# Side-chain swaps in a nanobody modelled against Msr8512

The target was the Msr8512 protein from Mesorhizobium, and the sequence used may represent one domain of it. The site lay on its helices, where nonpolar side chains were interspersed with polar and acidic ones. The binder was a 124-residue nanobody.

Target sequence: MTDSMLPILRQLHDADGDRARADILLRMPDAVVMTFHPVIDAACHRAGFEAGANFLAVRVSLSLAVRDGKGQPPAELAIVAEQFRIGMAEFSAGAS

Starting nanobody: QVQLVESGGGLVQAGGSLRLSCAASGRTSSILQEGWFRQAPGKEREFVAAILVSFGRAYYADSVKGRFTISRDNAKNTVYLQMNSLKPEDTAVYYCAAIVAYSFNNPKLITYYWGQGTQVTVSS

This is the structural model for those sequences.
């Protein structure tokens, strides 16, 4: 366990409820996601937040995808990533 | 591992309707999205519709918006594509697809699983 975790990772670990976890996941920079996805994944599974773990998988897959000759990700993956982002944002905002 | 079995394809006249079904089995709890793609002879496979399991959020290709509806029965692990106002241009092999979050080795990668396809033919 890294006791020197970035504040956003500690916030995720300590979050109260999946609405708060969704908000924190949306705010994570790509560099944090790519560096710490095992920690983020464990936090989602510990909380039973399956949508969060799936969002993480989509974000990691998008970041690793080889871009085309115009520097764009595969269109199918870009679409699912955007739809998942929207779903997370609606979930985070609409829970009350 | 996920297996997908499509059904409901066939021959229909323009203006008619069909309902496609895709039953998923295996490690279905790891499915994050289910959807439909189609491929006409000599053309590339194209996206039709999908639904995110986590949120029930459906989305569609522009060419089918307002005519096709995707829905999911979570209890049966089955996704449906209701196709109304069918046109000859909708003629294609329709493939069910599932996007699975790979979980074996602490994965952050997604994998696509595909059904065998079902033929839809729309005649004038």
């Amino acid at each position: 366990m890294t006791d020197s975790m970035l504040p956003i990772l500690r916030q995720l670990h300590d979050a109260d409820g999946d609405r708060a976890r969704a908000d924190i996941l949306l705010r994570m920079p790509d560099a944090v996601v790519m560096t710490f996805h095992p920690v983020i994944d464990a936090a989602c599974h510990r909380a039973g937040f399956e949508a969060g773990a799936n969002f993480l998988a989509v974000r990691v897959s998008l970041s690793l995808a080889v871009r085309d000759g115009k520097g764009q990700p595969p269109a199918e993956l870009a679409i699912v990533a955007e739809q998942f982002r929207i779903g997370m944002a609606e979930f985070s905002a609409g829970a009350s | 591992q996920v297996q997908l079995v499509e059904s409901g394809g066939g021959l229909v006249q323009a203006g008619g309707s069909l309902r496609l079904s895709c039953a998923a089995s295996g490690r279905t709890s790891s499915i994050l999205q289910e959807g439909w793609f189609r491929q006409a002879p000599g053309k590339e496979r194209e996206f039709v519709a999908a639904i995110l399991v986590s949120f029930g959020r459906a989305y569609y290709a522009d060419s089918v918006k307002g005519r096709f509806t995707i829905s999911r029965d979570n209890a049966k692990n089955t996704v449906y594509l209701q196709m109304n106002s069918l046109k000859p241009e909708d003629t294609a092999v329709y493939y069910c697809a599932a996007i699975v979050a790979y979980s074996f080795n602490n994965p952050k990668l997604i994998t696509y699983y595909w059904g065998q396809g079902t033929q839809v033919t729309v005649s004038s």

Residues were numbered sequentially along each chain, without an antibody numbering scheme. All structures and outcomes here were computed predictions, and real binding may differ. Each trial made one swap in the working design, meaning the best design up to that point, and was compared with it.

## Trial 1: R57E

R57, in the binder's CDR2 loop, formed a salt bridge with target E90. Swapping it for glutamate made the design far inferior by the score.

E57 hydrogen-bonded to target S96, and binder R45 gained a salt bridge with target E76, but E57 also sat near the negative charge of E90. Turning attraction into repulsion probably outweighed both gains. R57 was kept.

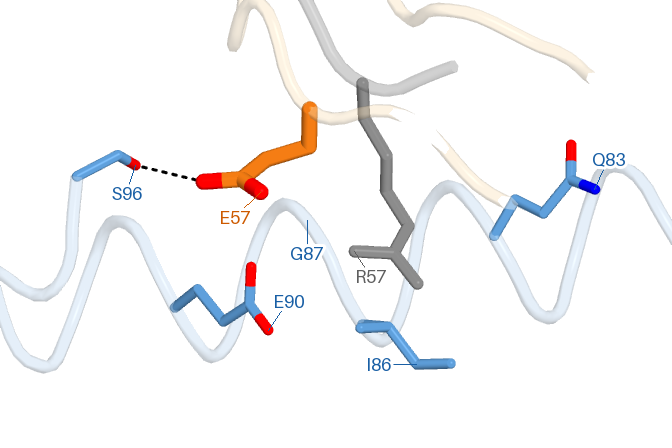
R57E, with the old side chain in gray, the new one in orange, and target residues Q83, I86, G87, E90 and S96 in blue. Throughout, dashed lines are the polar contacts of just the one model drawn; the text goes by what most predictions agree on, which may be fewer bonds.

## Trial 2: I110V

I110, in CDR3, rested against target A57, V58, S61 and L77, and its backbone hydrogen-bonded to S61. With valine in its place, the design was about level by the score, and the swap was not adopted.

The shorter side chain lost the packing with S61 and L77 but retained A57, V58 and the backbone bond. Binder Q33 and R57 gained contacts with target V80 and E90, respectively, which may have compensated.

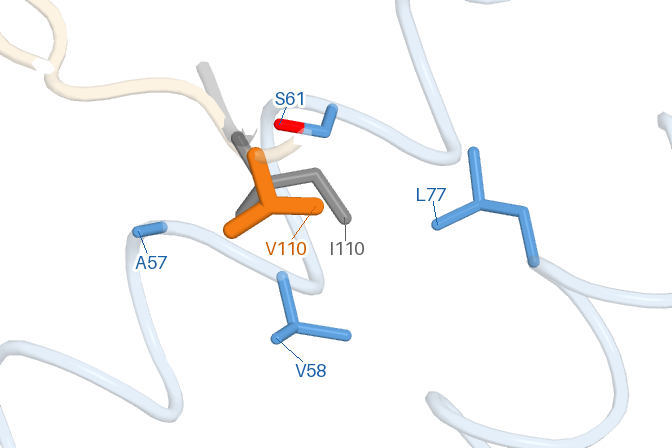
I110V beside target A57, V58, S61 and L77.

## Trial 3: F55G

The ring of F55, in CDR2, lay against target A51, G87, M88 and F91. The swap to glycine left the design essentially unchanged by the score, so F55 stayed.

G55 had no consistent contact with the target, and binder S54 lost its contact with A51. The contacts did not explain why removing so much nonpolar surface cost so little.

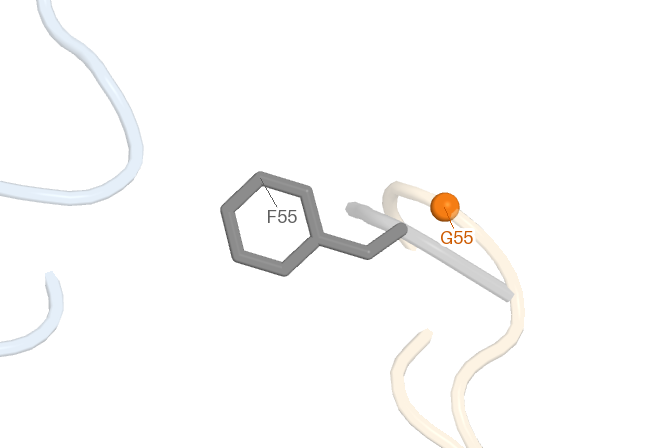
F55G, with the old binder laid onto the new pose and no target residue near enough to be drawn.

## Trial 4: K108M

K108, in CDR3, only brushed target D41, A57, V60 and S61. Methionine, similar in length but uncharged, proved inferior by the score and was discarded.

M108 still grazed A57, V60 and S61 but no longer reached D41, while binder R57 gained packing with target E90. The position may have favored a positive charge or a hydrogen-bond donor, neither of which the methionine side chain could supply.

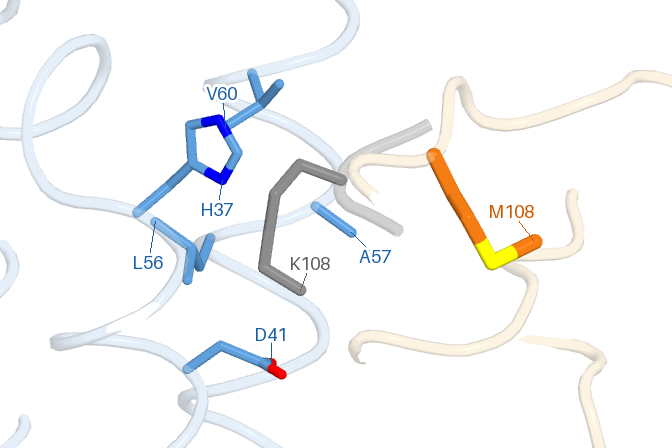
K108M among target H37, D41, L56, A57 and V60.

## Trial 5: Y112L

Y112, in CDR3, made glancing contact with target E76 and L77. Its swap to leucine was superior by the score and entered the working design.

L112 merely skimmed E76, but binder K108 gained a hydrogen bond to target N54. The benefit may therefore have been indirect, with the smaller side chain letting the loop settle differently.

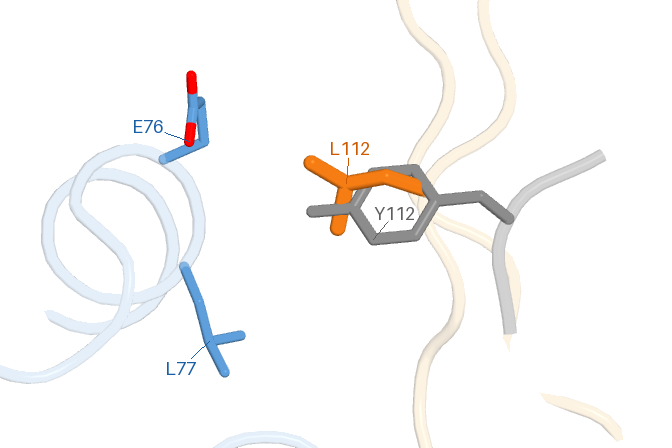
Y112L next to target E76 and L77.

## Trial 6: F55G

The glycine swap was repeated in the design carrying L112, where F55 still covered target A51, G87, M88 and F91. By the score, the two designs were about equal, and F55 was retained.

G55 made no lasting contact. Binder Y59 also lost its hydrogen bond to the backbone of target G87, while binder K108 and L109 lost packing with target A57 and S61, respectively. In both backgrounds, an extensive contact had mattered less than its size suggested.

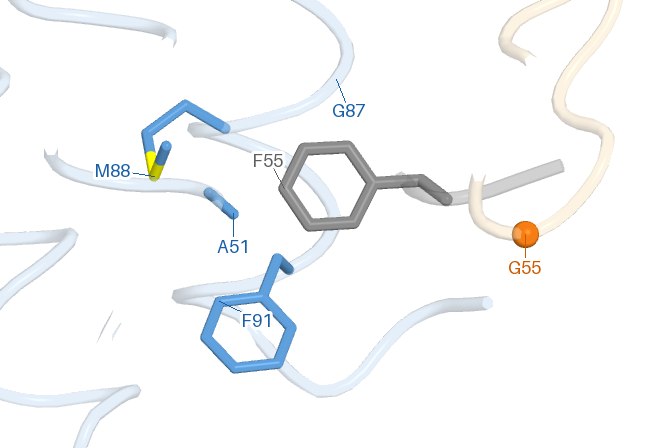
F55G with target A51, G87, M88 and F91.

## Trial 7: Q33N

Q33, in CDR1, hydrogen-bonded to target Q83 and leaned against target F84. Shortening it to asparagine gave a design inferior by the score, so glutamine remained.

N33 preserved the bond to Q83 but lost F84. The two side chains carry the same amide, so glutamine's extra methylene probably supplied the reach needed to serve both partners.

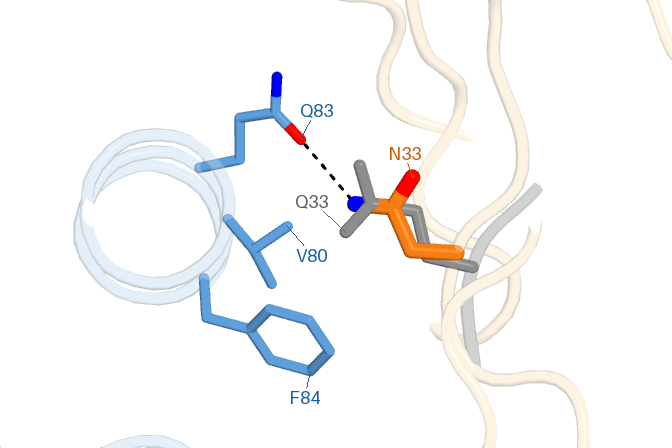
Q33N near target V80, Q83 and F84.

## Trial 8: A50K

A50, in CDR2, was only lightly in contact with target Q83. The lysine variant was far inferior by the score and was dropped.

Its placement on the target was too uncertain for new contacts to be read. One possibility was that a long, charged side chain could not fit the space occupied by alanine's methyl group.

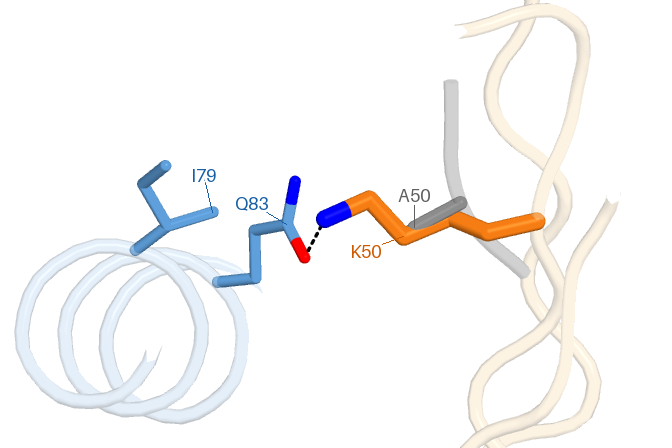
A50K with target I79 and Q83.

## Trial 9: Y59R

Y59, in CDR2, hydrogen-bonded to the backbone of target Q83 and G87 and nestled against Q83 and I86. Arginine here was inferior by the score, leaving tyrosine in place.

R59 bonded to Q83, touched I86 and formed a salt bridge with target E90, and binder F37 gained contact with target I79. However, the G87 bond disappeared, as did the packing of binder K108 with target A57 and of binder L109 with target S61. A second positive charge near E90, already paired with binder R57, may have offered too little to replace a nonpolar side chain against this helix.

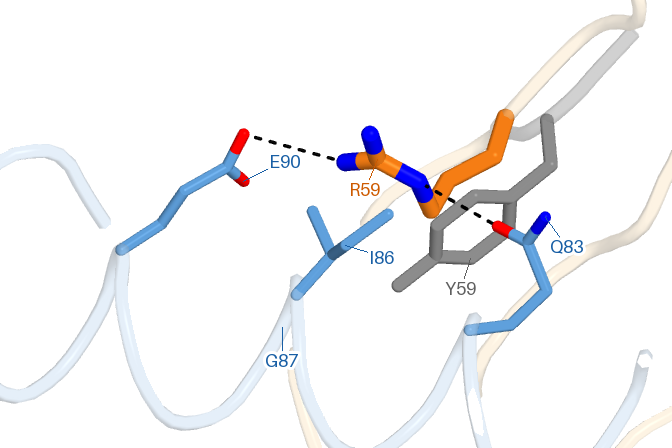
Y59R alongside target Q83, I86, G87 and E90.

## Trial 10: L109W

L109, in CDR3, sat against target V60 and S61. Enlarging it to tryptophan produced a design far inferior by the score, and leucine was kept.

W109 contacted target L56, A57 and V60 but not S61, and neighboring binder K108 lost its hydrogen bond to target N54. The bulky ring probably disturbed the seating of the loop, even though it touched more residues.

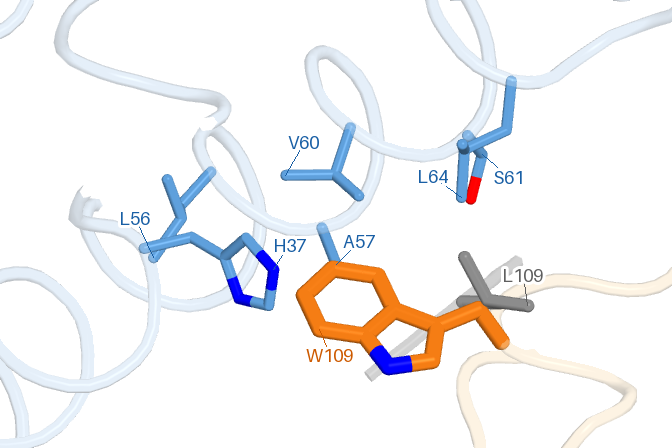
L109W among target H37, L56, A57, V60, S61 and L64.

## Trial 11: I110L

Binder I110 still met target A57, V58, S61 and L77, with its backbone bonded to S61. Its isomer leucine was inferior by the score and was not carried forward.

L110 kept everything except L77. That loss alone was an unlikely explanation, since valine had also lost L77 without penalty. Isoleucine and valine both branch at the beta carbon, whereas leucine branches farther out, so shape near the backbone may have mattered more than reach.

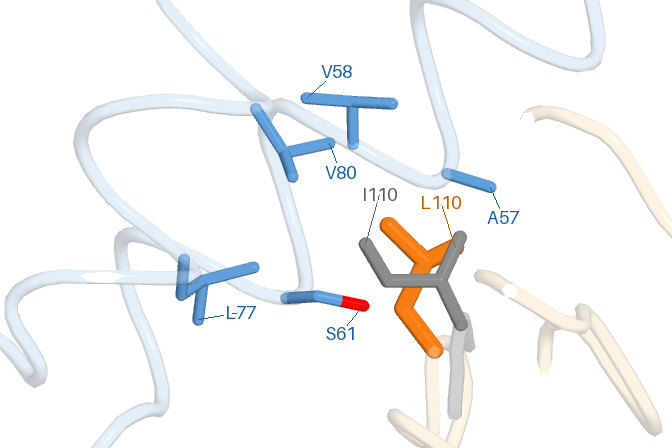
I110L with target A57, V58, S61, L77 and V80.

## Trial 12: K108R

In the working design, binder K108 hydrogen-bonded to target N54 and lay along target A57. Swapping it for arginine yielded a design superior by the score, and R108 was carried forward with L112.

R108 kept both contacts and added a hydrogen bond to the backbone of target A53. Arginine's guanidinium group can donate bonds to several partners, which probably explained the gain and agreed with the setback from methionine.

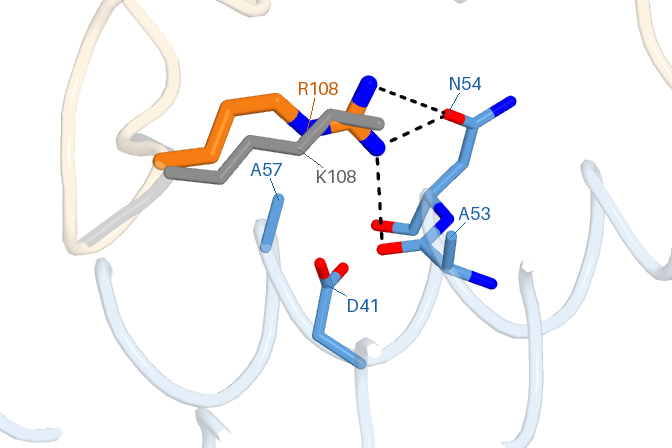
K108R beside target D41, A53, N54 and A57.

## Trial 13: L112K

Binder L112 had only a faint contact with target E76. Lysine at this position was inferior by the score, so leucine stayed.

K112 lay against E76 and formed a salt bridge with it, but the nanobody shifted. Binder R57 gained contacts with target Q83 and I86, and binder Y59 with target I79. Meanwhile, binder Q33 lost both Q83 and F84, and binder F37 lost E76. The new charge pair apparently came at the expense of a better overall fit.

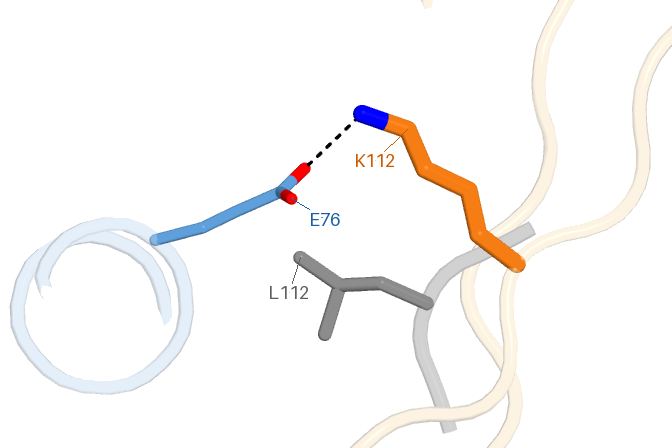
L112K next to target E76.

## Trial 14: L112N

Binder L112, at the margin of target E76, was next swapped for asparagine. This design was inferior by the score and was set aside.

N112 held no regular target contact. Binder L32 moved from target F84 to V58, binder F55 picked up F84, and binder R57 bonded to target Q83. As with lysine, binder Q33 lost both its partners. A medium-sized nonpolar residue at 112 may have supported the arrangement of the loops, although its own contacts could not establish this.

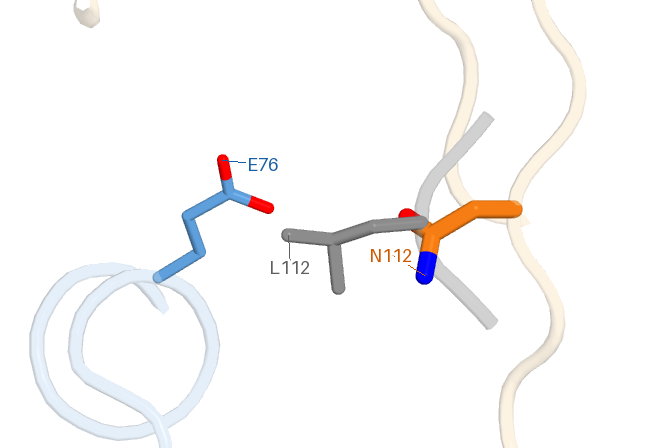
L112N with target E76.

## Trial 15: P107V

P107, in CDR3, pressed against target H37 and V60. The valine swap was superior by the score and joined R108 and L112 in the working design.

V107 retained only H37, and binder L109 lost its contact with target S61, so the contacts did not account for the gain. Releasing proline's backbone constraint may have allowed a more favorable loop shape.

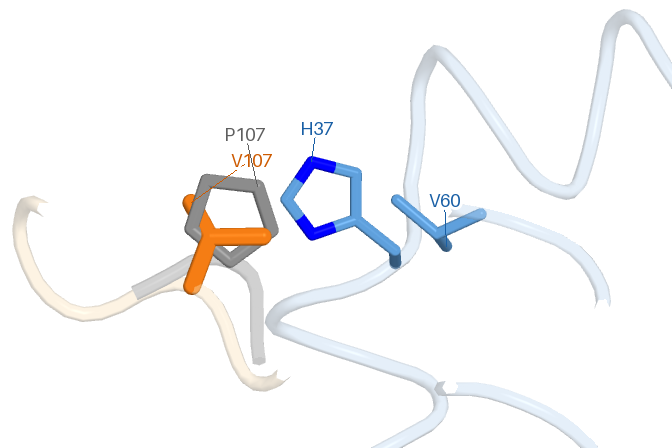
P107V near target H37 and V60.

## Trial 16: Y59I

Binder Y59 still bonded to the backbone of target Q83 and G87 and rested on Q83 and I86. Isoleucine came out roughly equivalent by the score, and the working design kept tyrosine.

I59 touched only Q83. Binder F37 gained target I79, while binder L52 lost target F84. Tyrosine's hydrogen bonds thus seemed dispensable, and the contrast with arginine suggested that nonpolar character mattered more.

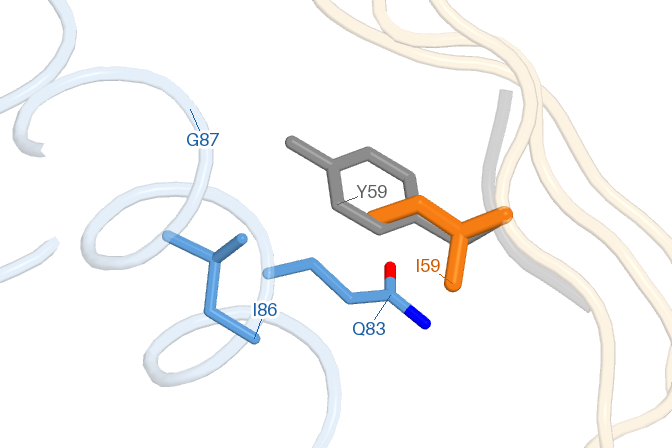
Y59I beside target Q83, I86 and G87.

## The resulting design

The best design overall carried Y112L, K108R and P107V, all in CDR3. It was far superior to the starting nanobody by the score, and its interface was predicted with confidence.

Final nanobody: QVQLVESGGGLVQAGGSLRLSCAASGRTSSILQEGWFRQAPGKEREFVAAILVSFGRAYYADSVKGRFTISRDNAKNTVYLQMNSLKPEDTAVYYCAAIVAYSFNNVRLITLYWGQGTQVTVSS

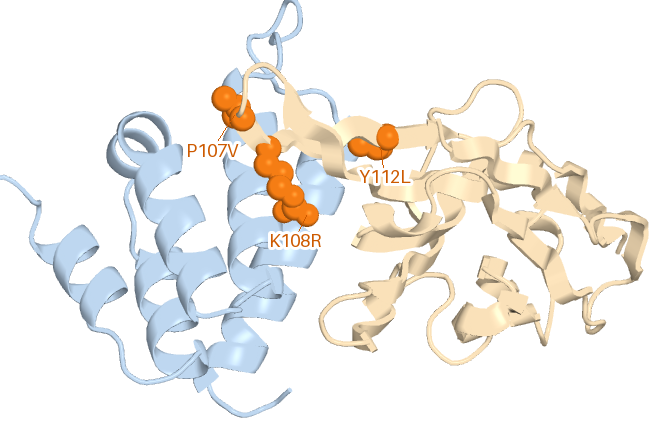
The whole final complex, with the target in pale blue, the binder in pale orange, and side chains that differ from the start as orange spheres.

## What the predictions favored against this target

Along target A53 to S61, the predictions favored a closely fitted CDR3. Binder position 108 did best with arginine, which bonded to target A53 and N54. Position 109 preferred leucine to tryptophan, and 110 suited a beta-branched residue, isoleucine or valine. Valine at 107 and leucine at 112 helped despite sparse contacts.

Along target Q83 to E90, they favored glutamine at binder position 33, spanning Q83 and F84, and arginine at 57, paired with E90. Position 50 preferred small alanine to lysine, while 59 accepted tyrosine or isoleucine. The ring at 55 was dispensable. Binder L32, F37, F47, L52, S54, I99 and W114 also contacted the target but were never varied.

The changes to avoid, according to the predictions, were above all a negative charge facing target E90, lysine at binder position 50 and tryptophan at 109. Asparagine at 33, methionine at 108, leucine at 110 and polar residues at 112 were also disfavored. New salt bridges from 59 or 112 did not pay when established contacts were lost along with them.